Changing a minibinder against a flavin reductase domain-containing protein

The target is a flavin reductase domain-containing protein from Pseudomonadota.

Target sequence: MAESMTGQTAEQAFDTPGLRRALGARAHVGAILEHRDGLVFVDTAQGLRLPAGIKLEPASDPASLRGVLAKLGLNAHLDFLFAVFEASDARQPGVHIYYRGRVIHTGSPWFDDSIRIVPLGQIPWHDIADAAVRSMLERYVRERRQDAYGIYVGDAEAGTVQTLALAH

Starting binder sequence: MLEGVPKEVLDALREVLSEMKDPEVLDVEEAEFTDDDTGEVDPAYMFKVRDGDEILDIYVVQSNKTGKVLIMLIISGEKVLFFKFD

Every structure and every change in binding described here is a prediction, not a measurement.

Step 1 changes three binder strand residues: phenylalanine 33 to histidine, tyrosine 59 to methionine and isoleucine 75 to valine. Phe33 rests on the target's Val153, Gln162 and Leu164, Tyr59 on its Ile151 and Leu164, and Ile75 on its Leu81. Predicted binding is far weaker, so the starting design remains the incumbent, the best so far. No reliable complex emerges, but smaller or more polar side chains may cover these mostly nonpolar sites poorly.

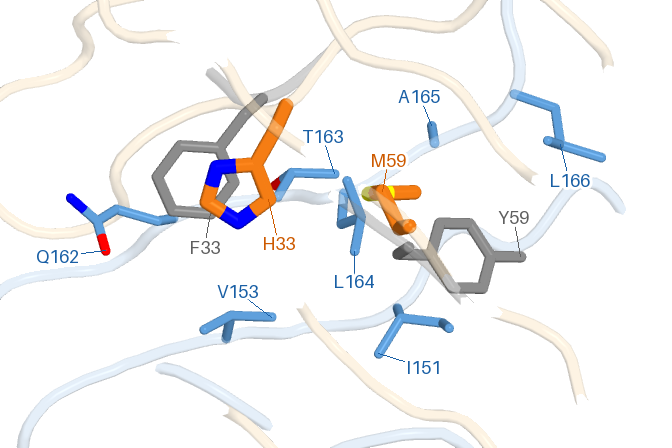
Phenylalanine 33 to histidine and tyrosine 59 to methionine, overlaid on the earlier pose, with old side chains gray, new ones orange and target residues, including Ile151 and Leu164, blue. Each close-up shows one of several predicted models, with close polar atoms joined by dashes; the text counts only contacts that most of the models share.

Step 2 changes glutamate 15 to arginine, glutamate 32 to asparagine and leucine 73 to methionine. Helical Glu15 grazes target Ala13, Glu32 pairs backbones with target Ala165, and Leu73 lies against target Val84 and Ile151. The combination is expected to reduce affinity and is discarded. The binder's placement is uncertain, though flexible methionine may fit less well than branched leucine.

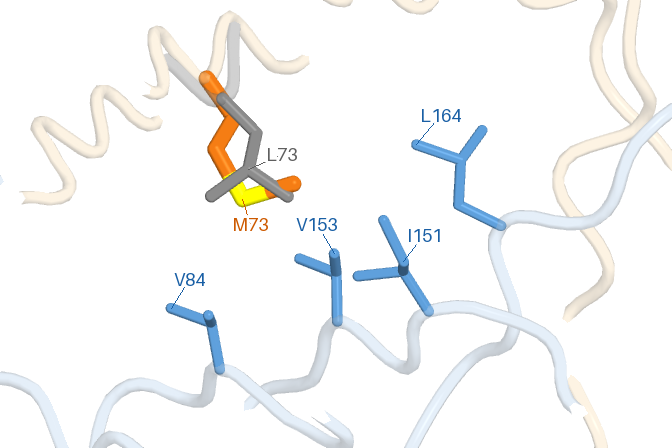
Leucine 73 to methionine, beside target Val84 and Ile151.

Step 3 changes glutamate 29 to asparagine and lysine 79 to arginine. Glu29, in the first strand, touches target Leu166, while Lys79, in the fifth, sits near the like charge of target Lys55. Predicted binding is essentially unchanged, and the incumbent stays. Arg79 gains a salt bridge to target Glu57 but remains near Lys55, and Asn29 nearly loses Leu166, so the effects may cancel.

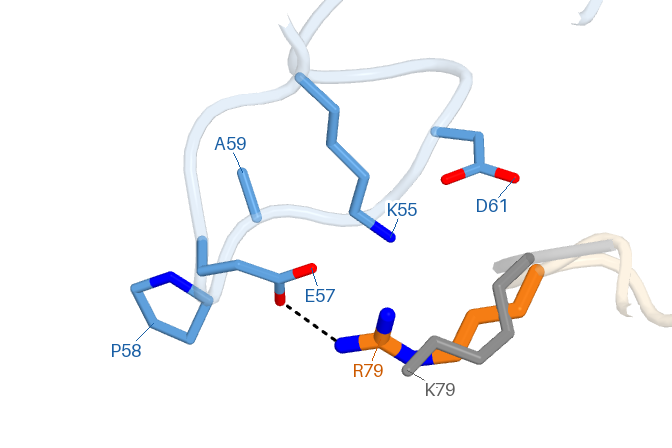
Lysine 79 to arginine, near target Lys55 and Glu57.

Step 4 changes glutamate 19 to phenylalanine, aspartate 36 to alanine and isoleucine 75 to alanine. Glu19 touches target Ala13 and Ile75 target Leu81. Asp36, in a loop, forms a salt bridge with the target's Arg139 and hydrogen bonds with its Val161 and Thr163. The variant is predicted to bind more weakly and is dropped. It cannot be placed reliably, but losing aspartate's charge or isoleucine's bulk could be responsible.

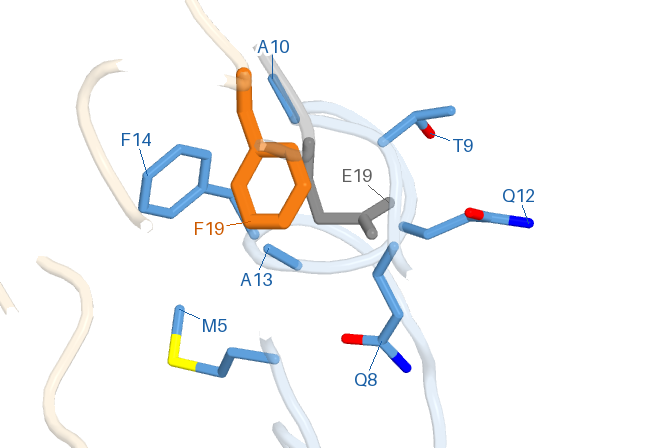
Glutamate 19 to phenylalanine, near target Ala13 and Phe14.

Step 5 changes phenylalanine 33 to leucine and tyrosine 59 to tryptophan. Both old rings touch the target's Leu164, with Phe33 also on its Val153 and Gln162 and Tyr59 on its Ile151. The pair is expected to enhance affinity, and the variant becomes the incumbent. Leu33 gives up Val153, whereas Trp59 keeps tyrosine's partners and adds target Ala165 and Leu166. The broader indole ring plausibly covers this target strand better, although neither change is tested alone.

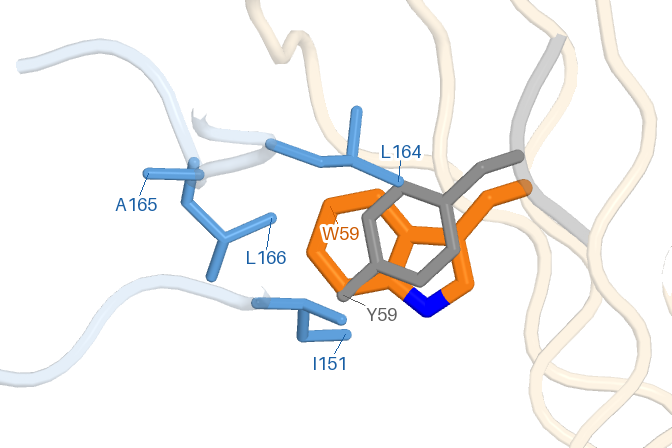
Tyrosine 59 to tryptophan, with target Ile151, Leu164, Ala165 and Leu166.

Step 6 changes aspartate 35 to glutamate, aspartate 36 to asparagine and leucine 73 to valine. Asp35 brushes target Val161 and Gln162, Asp36 pairs with target Arg139, and Leu73 contacts target Val84 and Ile151. Predicted binding is weaker, and the incumbent stands. Glu35 remains peripheral, neutral Asn36 makes hydrogen bonds but no salt bridge, and the shorter Val73 reaches neither of leucine's partners. Either loss could explain the result.

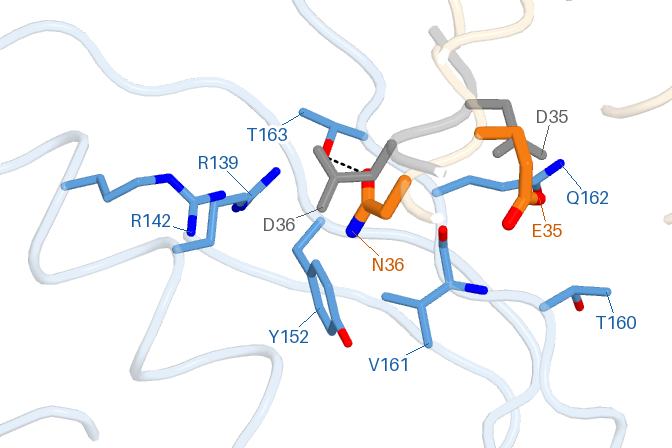
Aspartate 35 to glutamate and aspartate 36 to asparagine, near target Arg139, Val161 and Gln162.

Step 7 changes leucine 33 to histidine and valine 80 to isoleucine. Leu33 lies on target Gln162 and Leu164. Val80 nestles against target Leu81 and Ile97, its backbone bonded to target Asp61. The variant is predicted to bind far more weakly and is rejected. No dependable structure shows why, but histidine 33 has now accompanied two large losses, suggesting that this position prefers a nonpolar side chain.

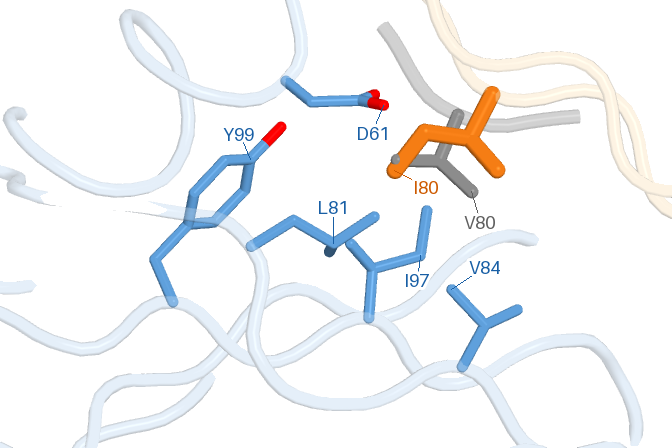
Valine 80 to isoleucine, among target Leu81, Val84 and Ile97.

Step 8 changes methionine 72 to leucine, lysine 84 to arginine and aspartate 86 to asparagine. Of these binder residues, only Lys84 has a steady partner, forming a salt bridge with target Asp155. Predicted binding is stronger, and all three changes are kept. The binder shifts, and Leu72 and Arg84 both meet target Phe14. The Asp155 bridge goes, but binder Lys79 gains one to target Glu57, and binder Ile71 reaches target Val153. The benefit may come from this resettling as a whole.

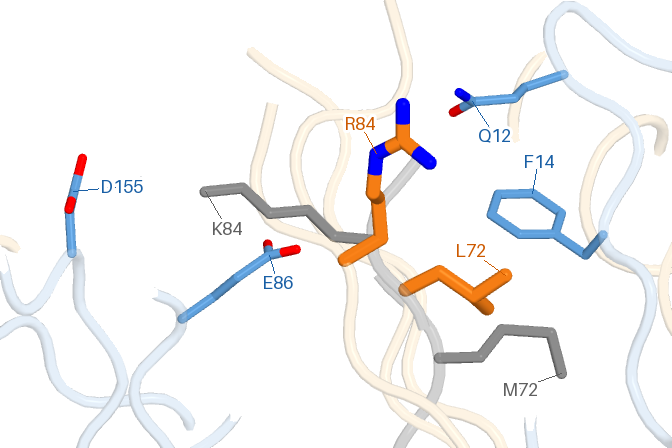
Methionine 72 to leucine and lysine 84 to arginine, with target Phe14 and Asp155.

Step 9 changes glutamate 29 to methionine and glutamate 30 to proline. Glu29 touches target Leu166, and Glu30 shares a backbone hydrogen bond with target Ala167. The variant is predicted to bind more tightly and takes over as incumbent. The same contacts persist, so they do not explain the gain. Methionine may suit the nonpolar leucine better, and proline may stiffen the strand.

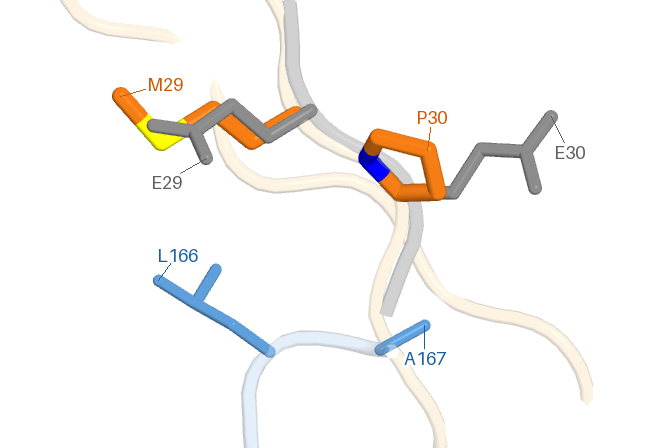
Glutamate 29 to methionine and glutamate 30 to proline, beside target Leu166 and Ala167.

Step 10 changes valine 80 to leucine and phenylalanine 82 to tyrosine. Val80 contacts target Leu81 and Ile97, with backbone bonds to target Lys55 and Asp61, while Phe82 now lies against target Phe14, Leu19 and Ala22. The pair is expected to reduce affinity greatly and is not kept. The binder moves, Leu80 loses those backbone bonds, and Tyr82 only skims target Arg21. A longer side chain at 80 or a hydroxyl at 82 may unseat the fifth strand.

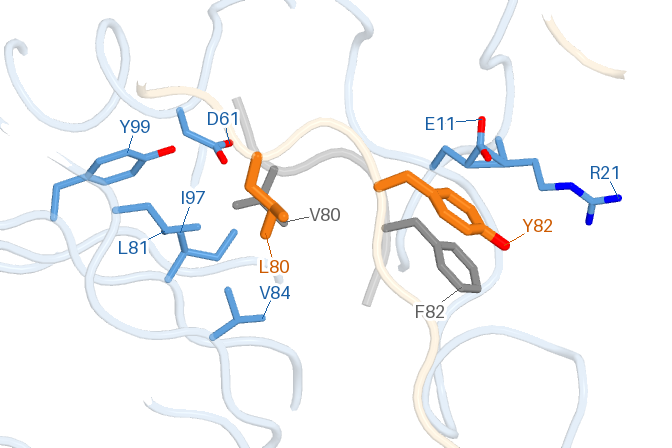
Valine 80 to leucine and phenylalanine 82 to tyrosine, with target Arg21, Leu81 and Ile97.

Step 11 changes lysine 79 to leucine and valine 80 to leucine. Lys79 bonds to the target's Glu57 and the backbone of its Pro58, while Val80 occupies its Leu81 and Ile97 patch. Predicted binding is much weaker than the incumbent's. In a shifted complex, Leu79 takes over that patch and Leu80 moves to target Phe14. Replacing a polar anchor with a hydrophobic residue seems to pull the strand out of position.

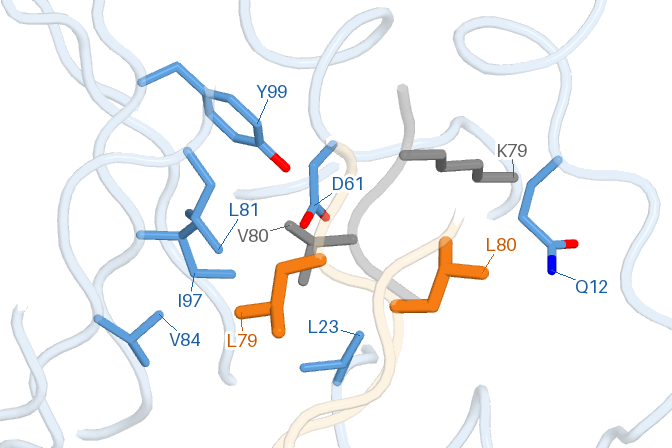
Lysine 79 to leucine and valine 80 to leucine, with the old binder overlaid on the new pose, near target Leu81 and Ile97.

Step 12 changes isoleucine 75 to serine, lysine 79 to leucine and phenylalanine 82 to tyrosine. Ile75 touches target Leu81, Lys79 pairs with target Glu57, and Phe82 meets target Phe14, Leu19 and Ala22. The variant is predicted to bind far more weakly and is set aside. Ser75 holds no lasting contact, Leu79 again moves onto Leu81, and Tyr82 hydrogen bonds to target Glu86. These new contacts apparently cannot replace those lost as the binder shifts.

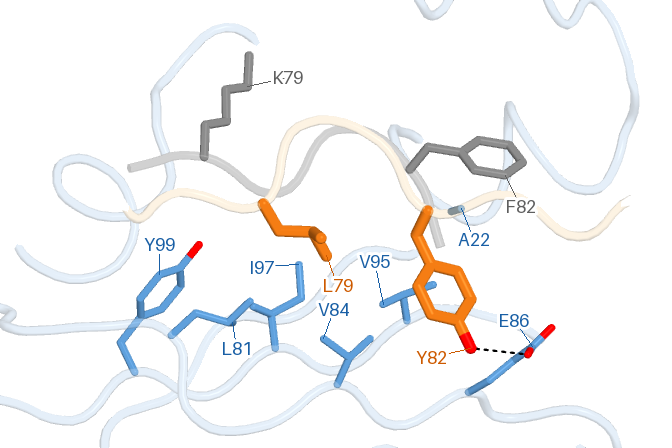
Lysine 79 to leucine and phenylalanine 82 to tyrosine, with target Leu81, Val84 and Glu86.

Step 13 changes glutamate 19 to proline, glutamate 78 to aspartate and phenylalanine 83 to tyrosine. Glu19 touches target Ala13, and loop residue Glu78 pairs backbones with target Asp61. Phe83 sits among target Val84, Phe85, Val95, Val153 and Gly154. The changes are expected to reduce affinity sharply and are discarded. Pro19 and Asp78 lose those contacts, and Tyr83 retains only Val95. The hydroxyl probably suits this nonpolar site poorly, though proline may also disturb the binder's helix.

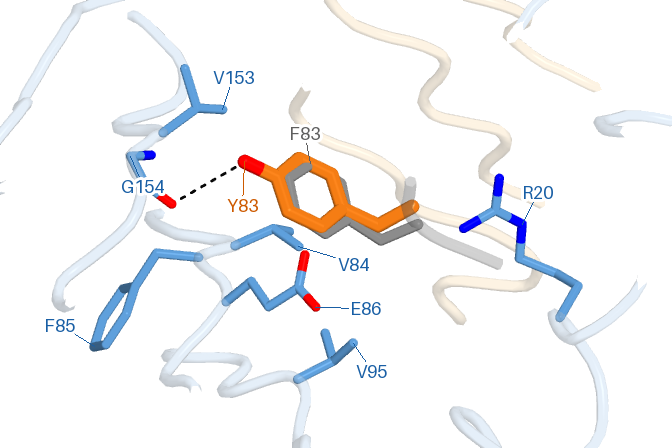
Phenylalanine 83 to tyrosine, with target Val84, Phe85, Val95 and Val153.

Step 14 changes valine 80 to leucine, phenylalanine 82 to tyrosine and phenylalanine 85 to threonine. Val80 and Phe82 fill the patches around target Ile97 and Leu19, and Phe85 covers target Gly154, Asp155 and Thr160. Predicted binding is far weaker, so the incumbent remains. Leu80 loses its backbone bonds, Tyr82 keeps only Leu19, and Thr85 bonds to target Glu86 instead. Reduced aromatic packing is a likely contributor.

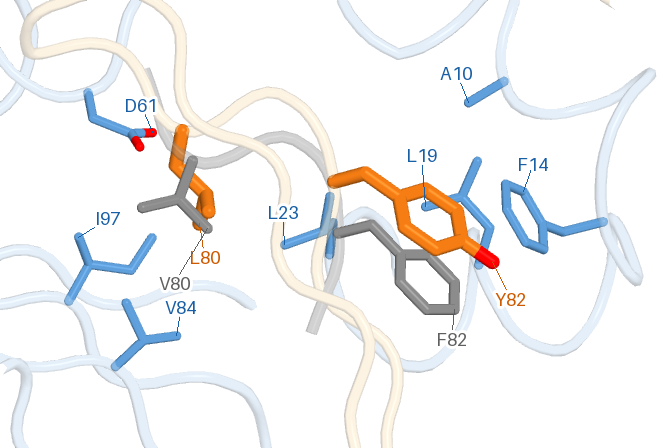
Valine 80 to leucine and phenylalanine 82 to tyrosine, near target Leu19, Val84 and Ile97.

Step 15 changes lysine 79 to leucine and phenylalanine 82 to tyrosine, the residues facing target Glu57 and the patch around target Leu19. The variant is predicted to bind much more weakly and is dropped. Leu79 again settles on target Leu81, Val84 and Ile97, and the shift costs binder Asp36 its salt bridge to target Arg142. The serine of step 12 is therefore not needed for a large loss.

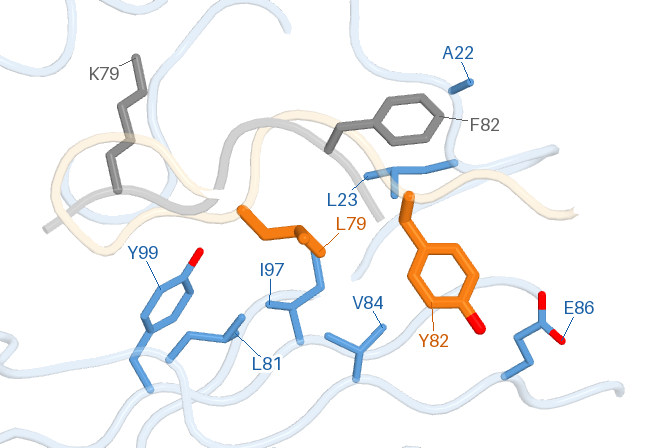
Lysine 79 to leucine and phenylalanine 82 to tyrosine, with the old binder overlaid on the new pose, near target Val84 and Ile97.

Step 16 changes aspartate 51 to tyrosine and phenylalanine 83 to histidine. Asp51, in the second strand, has no steady partner, while Phe83 fills the site around target Phe85 and Val95. The pair is expected to reduce affinity greatly, and the incumbent holds. The binder moves, Tyr51 meets target Thr9, Ala10 and Ala13, and His83 contacts just target Leu23 and Val95. The added packing seems unable to offset a smaller, more polar ring at 83.

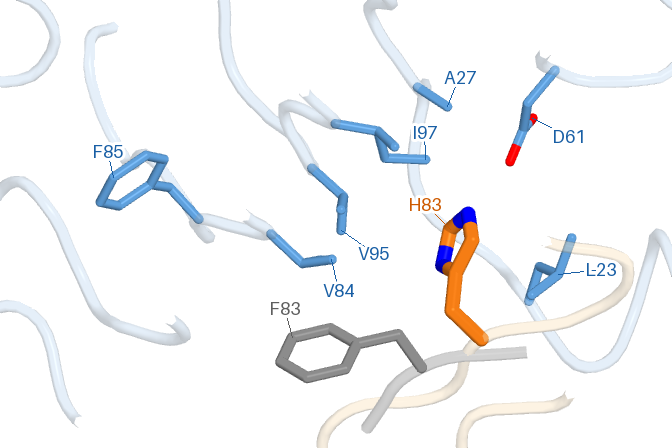
Phenylalanine 83 to histidine, with target Leu23, Phe85 and Val95.

Step 17 changes alanine 31 to valine, aspartate 51 to lysine and isoleucine 74 to leucine. Ala31 touches target Leu166, Ile74 touches target Phe14, and Asp51 makes no lasting contact. Predicted binding is far weaker, and none is kept. Without a trustworthy complex the cause is unclear, though crowding at 31 is one possibility.

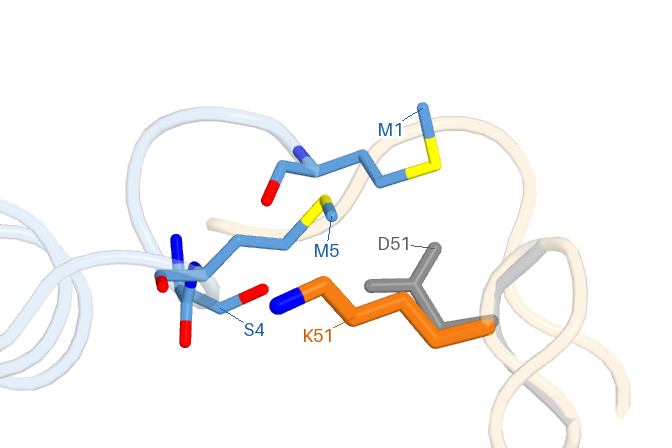
Aspartate 51 to lysine, overlaid on the earlier pose, near target Met1, Ser4 and Met5.

Step 18 changes methionine 29 to lysine, alanine 44 to leucine and glutamate 78 to aspartate. Met29 rests on target Leu166, Ala44 grazes target Leu164, and Glu78 meets target Asp61 and Pro62. The variant is predicted to bind far more weakly and is rejected. Leu44 gains packing against Leu164, but Lys29 and binder Trp59 both leave Leu166, and Asp78 again lacks the backbone bond to Asp61. Uncovering Leu166 and loosening the loop may both contribute.

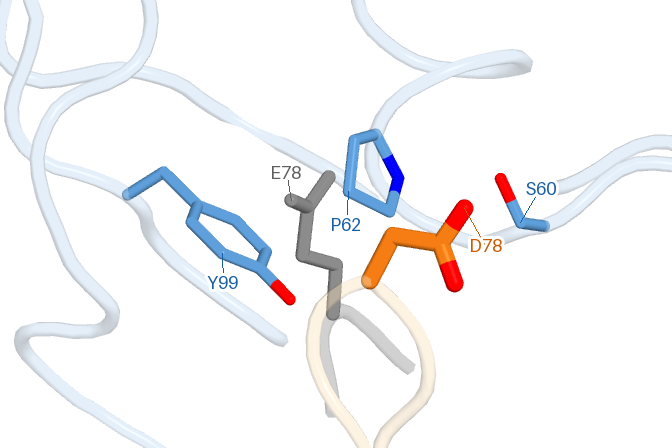
Glutamate 78 to aspartate, near target Ser60, Pro62 and Tyr99.

The best design is the incumbent from step 9, which carries Met29, Pro30, Leu33, Trp59, Leu72, Arg84 and Asn86. It is predicted to bind far more tightly than the starting design, and its interface is modelled with confidence.

Final binder sequence: MLEGVPKEVLDALREVLSEMKDPEVLDVMPAELTDDDTGEVDPAYMFKVRDGDEILDIWVVQSNKTGKVLILLIISGEKVLFFRFN

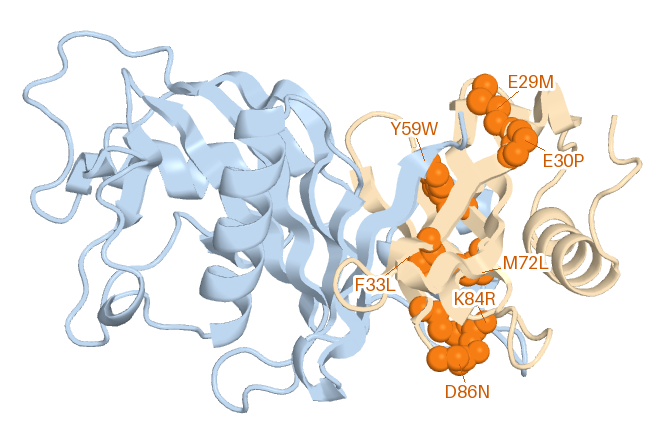
The final complex, with the target pale blue, the binder pale orange and side chains that differ from the start as orange spheres.

The predictions favor a binder whose first strand pairs, through the backbone at 30, 32 and 34, with target Ala167, Ala165 and Thr163. They favor nonpolar cover for target Leu164 and Leu166, supplied by binder Met29, Ala31, Leu33 and the broad ring of Trp59, and an acidic residue at 36 facing target Arg139 and Arg142. Binder Leu73 and Ile75 provide aliphatic packing against target Val84, Ile151 and Leu81.

In and beside the binder's fifth strand, they favor glutamate at 78, a positive side chain at 79 for target Glu57, compact valine at 80, and phenylalanines at 82, 83 and 85. They disfavor histidine at 33, a neutral residue at 36, smaller side chains at 73 or 75, aspartate at 78, leucine at 79, larger residues at 80 and polar rings at 82 or 83. Because every change was tested alongside others, each of these preferences remains an inference.